# Editing a nanobody against a Chryseobacterium ParB/Sulfiredoxin domain-containing protein

Target sequence: MKKTSSIFKKNPEKHDYPAAKDYLELIYDEQKTAGIIKKLTEATTIYKKCKDVFRASELPLLPRENKYVQEDLQKIKKEIKISPILLVRGNNKLIIADGYHRMCASYHLNEDLELPCRLV

Starting nanobody, numbered sequentially along the chain: QVQLQESGGGLVQPGGSLRLSCAASGRTISDLVASWFRQAPGKEREFVATALWSSSSTFYADSVQGRFTVSRDNAKNTVYLQMNSLKPEDTAVYYCAIKDLSGPSPDYDYWGQGTQVTVSS

Computed backbone of the complex, before any changes:
Amino acid sequence: MKKTSSIFKKNPEKHDYPAAKDYLELIYDEQKTAGIIKKLTEATTIYKKCKDVFRASELPLLPRENKYVQEDLQKIKKEIKISPILLVRGNNKLIIADGYHRMCASYHLNEDLELPCRLV
Amino acid sequence: QVQLQESGGGLVQPGGSLRLSCAASGRTISDLVASWFRQAPGKEREFVATALWSSSSTFYADSVQGRFTVSRDNAKNTVYLQMNSLKPEDTAVYYCAIKDLSGPSPDYDYWGQGTQVTVSS
């Protein structure tokens, strides 16, 4: 089990939730999205393996040279902590409501790393 | 163009300690991520520990957490693995690997030749 507390904040920041809300409103109506966001703010931070989150979400791994992946890697290199991943159980796939590039950056460090997540 | 040379392996009794070194030449490692892997006979190579760009950010496999410490001395271009409370199941060839995360490949870019660690009564 490879803990990432040295590179991740323990809790999401307040601005992470509006970003997740904007994305989720493309998928769900306003009432459902509000309920999901409330559950995310109340959830306990848990740890999930980076590679398992990728498999469950079926999202591609962005390459190392991706502009936003590089920005997250540079934050990690400068020891600036990054926010936990916000996850939502979708119909057949895990939805990454916030943190896709941070997840890609973490995978490039090591696919077996455990990411702090909130999952609802 | 990077060469990695591991050293410090050997035979040790259970409960003993060893310190592995990985000296790099051809390129400075300060901008590279460094890891240790190991391979026991008949088994696949497995991850042991990673030091990011400094010794303050490290990750460990569950099997070695609390017993092994990875560190790096960028001025000496060297990565270390301090192994304490060694067990027979730690017996393996230990490899140093470094990765340039600014490059396109997800695999480790450079590997050492390995050093044998044997833990037996």

All structures and binding outcomes were computed, and none was measured in an experiment.

## F to T at position 59, S to E at position 105

Binder F59, in CDR2, lay against target K3, T4, I7 and L113, while the backbone of S105, in CDR3, hydrogen-bonded to target R64. With these edits, predicted affinity fell far below that of the starting design. No reliable pose emerged, although threonine plausibly covered too little of the nonpolar patch.

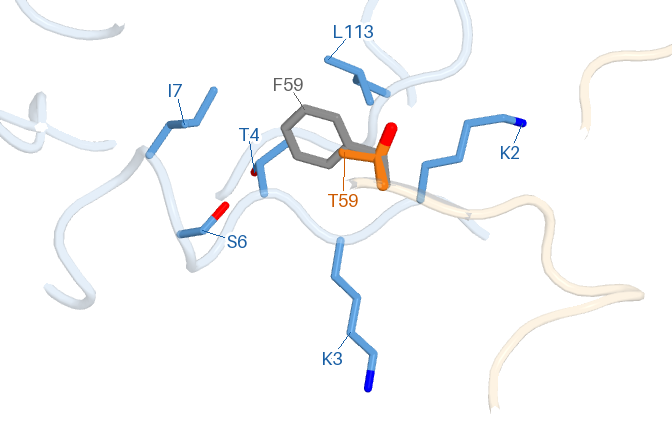
F to T at position 59, overlaid on the earlier pose near target I7 and L113, with the old side chain gray, the new orange and target residues blue. The close-ups each come from a single predicted structure, whose polar contacts are dashed; only those that persist from model to model count as bonds in the text.

## S to F at position 102, S to R at position 105

In CDR3, binder S102 only grazed target Q70, and S105 made its backbone bond to target R64. For this pair, predicted binding was higher, and the variant became the best design so far.

F102 rested against target Q70, L73, Q74 and K77, suggesting that the ring usefully covered helix surface beyond serine's reach. R105 kept the backbone bond. Target R64 also gained backbone bonds from binder L101 and G103, lost one from D107, and no longer sat near the binder's like-charged K99. Neither edit was tested alone.

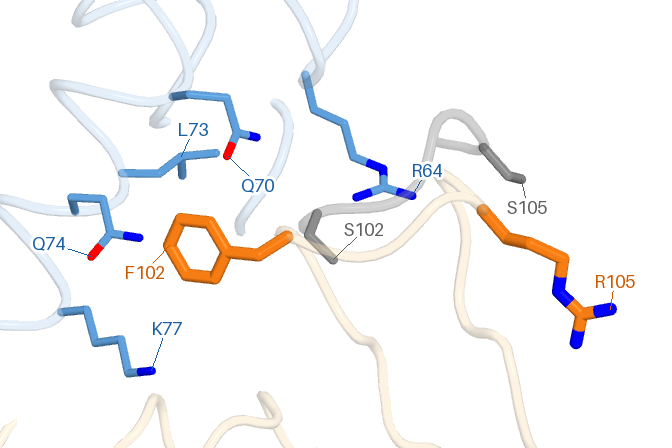
S to F at position 102 and S to R at position 105, with target R64, Q70, L73, Q74 and K77.

## S to R at position 56, S to N at position 57

In CDR2, binder S56 hydrogen-bonded to target E79, and S57 brushed target S6. As modeled, the edits made little difference to binding and were not kept. R56 formed a salt bridge with E79, and N57 a hydrogen bond with S6. Such polar contacts may barely repay the cost of displacing water.

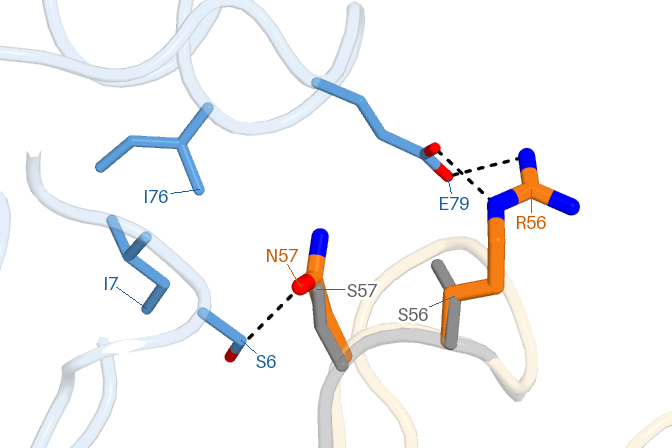
S to R at position 56 and S to N at position 57, with target S6 and E79.

## L to A at position 32, S to R at position 56

Binder L32, in CDR1, had no lasting target contact, while S56 bonded to target E79. Under these edits, the predicted interface became neither stronger nor weaker, and both were dropped. A32 likewise found no partner, and R56 scarcely reached E79. Binder L101 gained packing against target R64, without evident benefit.

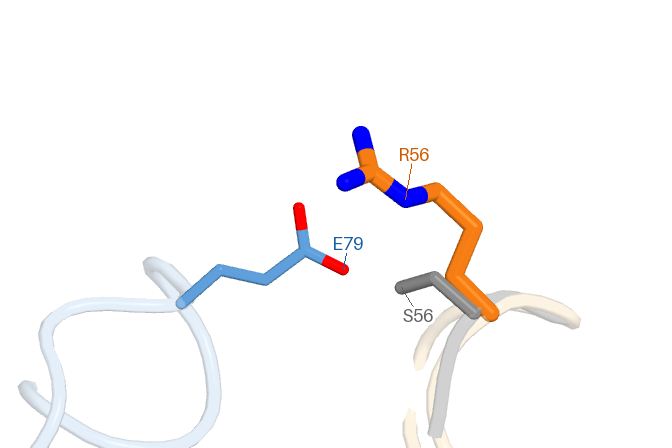
S to R at position 56, with target E79.

## L to R at position 101, P to G at position 104

In CDR3, binder L101 nestled against target L73 and H108, its backbone bonding to target R64 and Q70. The backbone of binder P104 also bonded to R64. Here, predicted binding got far worse, with no dependable pose. Arginine may have forced charge into a nonpolar contact near R64, and glycine may have loosened the loop.

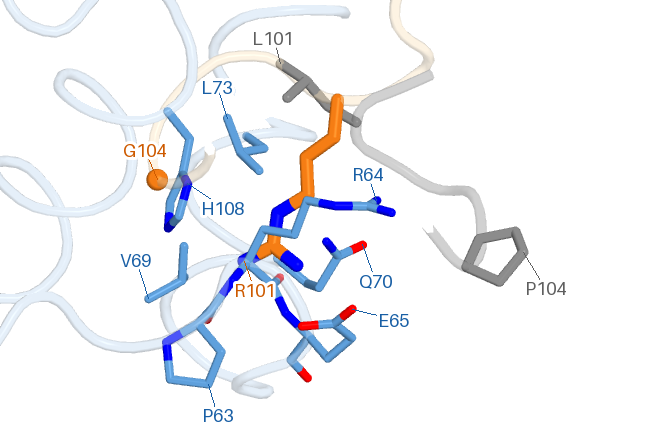
L to R at position 101 and P to G at position 104, overlaid on the earlier pose near target R64, L73 and H108.

## W to Q at position 53, F to L at position 59

In CDR2, binder W53 covered target I76, K77 and L109, and F59 covered target T4, I7 and L113. Following these edits, the binder was expected to bind far less tightly. Its placement was uncertain, but removing two aromatic side chains probably sacrificed much hydrophobic packing.

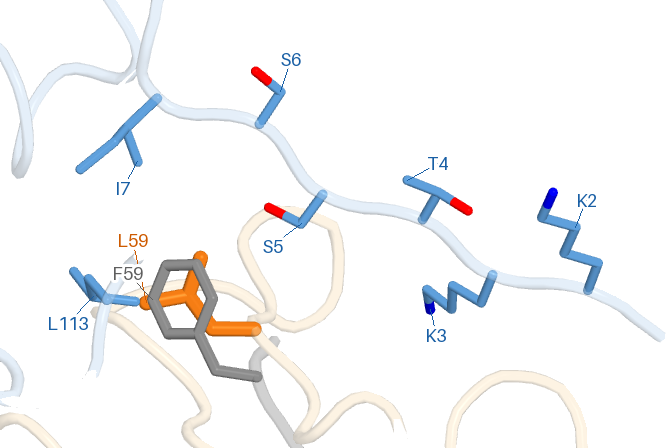
F to L at position 59, with target T4, I7 and L113.

## L to W at position 52, S to Q at position 54

In CDR2, binder L52 touched target I7 and L109, and S54 hydrogen-bonded to target E79. With these edits, computed affinity fell sharply. No trustworthy pose resulted, so crowding by the larger side chains was only a possible explanation.

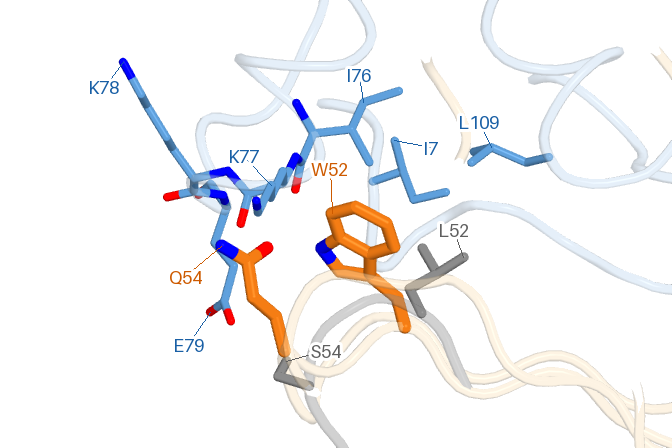
L to W at position 52 and S to Q at position 54, overlaid on the earlier pose near target I7, E79 and L109.

## S to D at position 56, F to E at position 59

Binder S56 bonded to target E79, and F59 lay on target T4, I7 and L113. For this pair, predicted binding was much lower, and the binder could not be placed reliably. Aspartate probably repelled E79, while glutamate would have suited the nonpolar patch poorly.

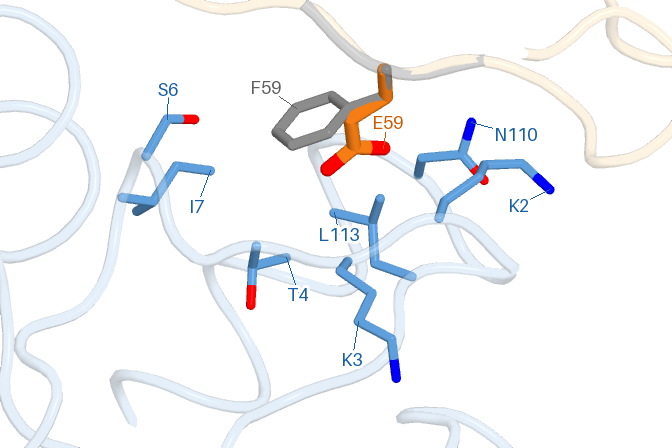
F to E at position 59, overlaid on the earlier pose near target T4, I7 and L113.

## S to G at position 55, Y to W at position 108

Binder S55, in CDR2, had no stable target contact, and Y108, in CDR3, skimmed target L109. The edits were a predicted gain for binding, and both entered the best design so far. W108 packed against target R64, perhaps because a broad aromatic ring pairs well with arginine. G55 made no steady contact, but could have helped the loop turn.

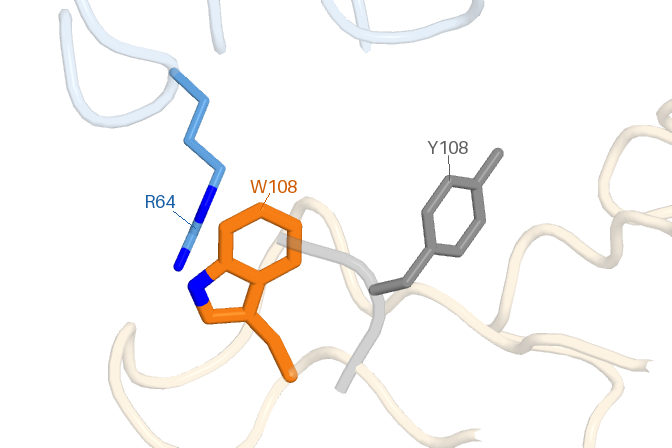
Y to W at position 108 beside target R64, with the old binder overlaid on the new pose.

## S to R at position 56, D to L at position 109

Binder S56 still bonded to target E79, while D109, in CDR3, had no regular target partner. Under these edits, the modeled interface became stronger, and both were carried forward.

R56 formed a salt bridge with E79, whereas the binder's new L109 made no steady contact. In the framework, F47 gained packing on target N110, and Q65 bonded to the backbone of target M1. Since earlier variants containing R56 had brought no gain, an indirect effect of position 109 or the changed background may have mattered.

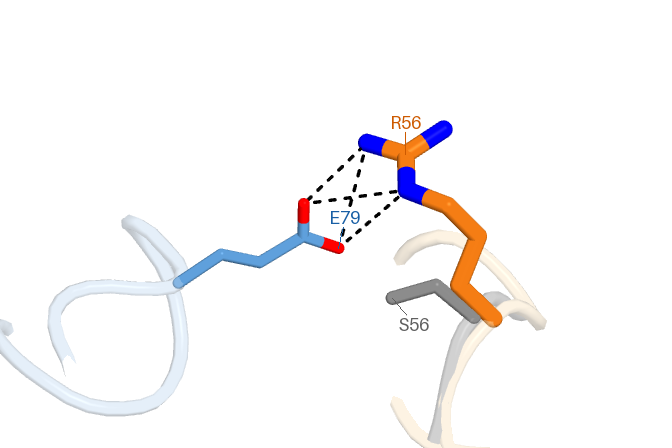
S to R at position 56, with target E79.

## T to Q at position 50, L to I at position 52

In CDR2, binder T50 lightly touched target N110, and L52 leaned on target L109. In this case, predicted binding stayed about where it was, and neither edit was retained. Q50 hydrogen-bonded to target N110 and the target's L109 backbone, while I52 packed on target I7 instead. The new contacts may simply have balanced the lost one.

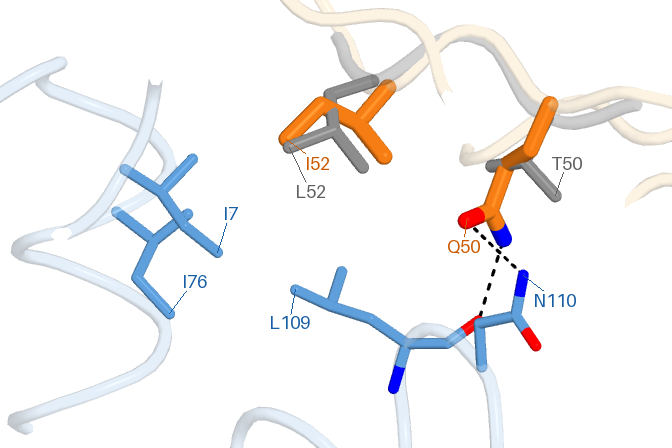
T to Q at position 50 and L to I at position 52, with target I7, L109 and N110.

## D to T at position 100, P to D at position 104

Binder D100 and P104, in CDR3, now only grazed target R64. Following these edits, the binder was predicted to bind less tightly. Both new residues made only glancing contacts. Binder L101 lost its backbone bond to R64, and R105 gained one but lost its salt bridge with target E65. Replacing rigid proline with an acid near E65 may have unsettled the loop.

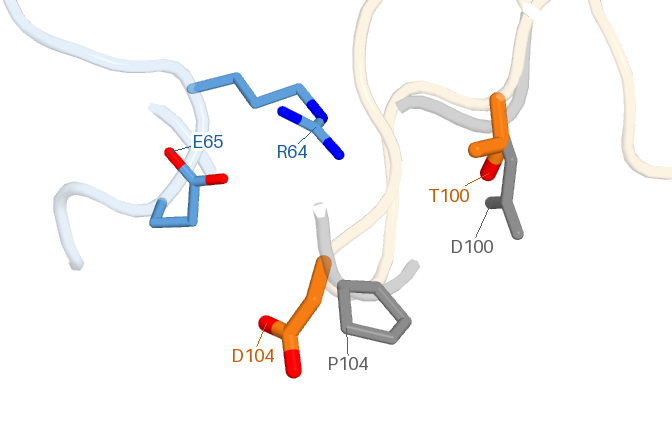
D to T at position 100 and P to D at position 104, with target R64 and E65.

## T to G at position 50, F to A at position 102

Binder T50 brushed target N110, and F102 covered target Q70, L73, Q74 and K77. With these edits, predicted affinity fell. G50 had no steady contact, and A102 barely reached Q70. This supported a role for the ring, although the glycine could also have contributed to the loss.

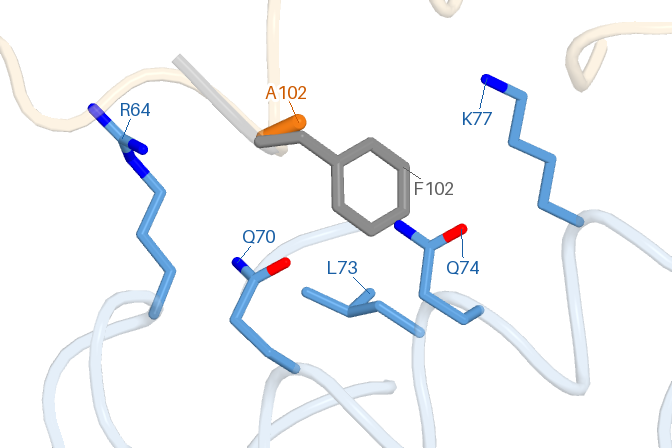
F to A at position 102, with target Q70, L73, Q74 and K77.

## L to F at position 52, L to Y at position 101

Binder L52 touched target L109, and L101 packed against target L73, H108 and L109. For this pair, computed binding was steady, and the leucines stayed. Both rings preserved those contacts, and Y101 added a hydrogen bond to the H108 backbone. Binder F59 traded target T4 and I7 for N110 and D112, while binder F47 lost N110, so gains and losses possibly canceled.

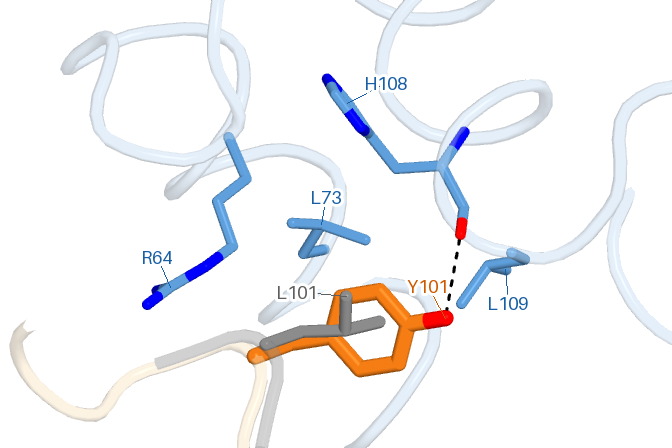
L to Y at position 101, with target R64, L73, H108 and L109.

## R to V at position 56, F to I at position 59

Binder R56 formed a salt bridge with target E79, and F59 spanned target T4, I7 and L113. The edits amounted to a predicted loss for binding. V56 merely packed against E79, and I59 retained only L113. Binder Q65 also lost its bond to target M1. New hydrogen bonds from binder S57 to target E79 and binder T58 to target S6 apparently failed to compensate.

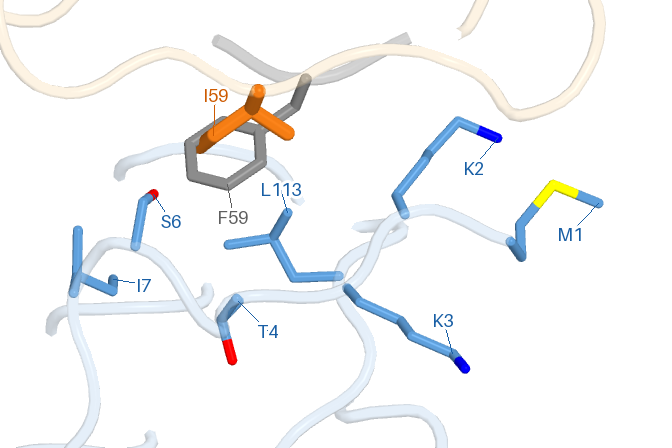
F to I at position 59, with target T4, I7 and L113.

## The final design and what the target favors

The best design overall had this sequence: QVQLQESGGGLVQPGGSLRLSCAASGRTISDLVASWFRQAPGKEREFVATALWSGRSTFYADSVQGRFTVSRDNAKNTVYLQMNSLKPEDTAVYYCAIKDLFGPRPDWLYWGQGTQVTVSS

It carried S to G at position 55, S to R at positions 56 and 105, S to F at position 102, Y to W at position 108 and D to L at position 109. It was predicted to bind far better than the starting design, with a confidently modeled interface.

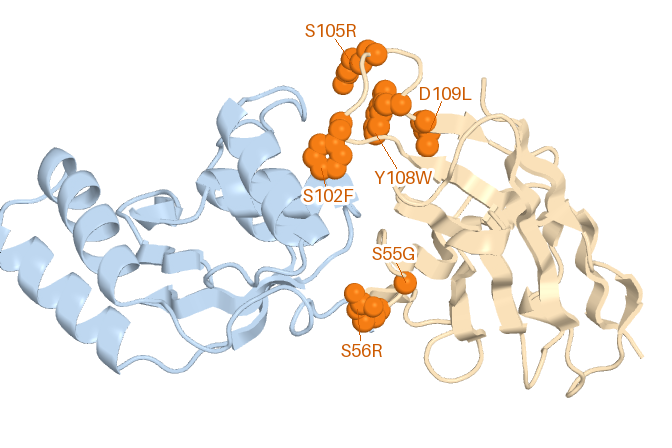
The final complex, with the target pale blue, the binder pale orange and the changed side chains as orange spheres.

The predictions favored aromatic binder residues on several target surfaces: W53 on I76, K77 and L109; F59 on T4, I7 and L113; F102 on the helix from Q70 to K77; and W108 on R64. Leucine served at binder positions 52 and 101, with isoleucine or phenylalanine tolerated at 52 and tyrosine at 101. Around this packing lay complementary polar pairs: binder D31 with target K77, binder S54 and R56 with target E79, and binder R105 with target E65. The CDR3 backbone held target R64 and Q70.

Because edits came in pairs, individual preferences remained inferences. The predictions argued against removing the rings at binder positions 53, 59 and 102, placing charge at 59 or 101, combining tryptophan at 52 with glutamine at 54, replacing P104, or setting acids beside target E65 and E79.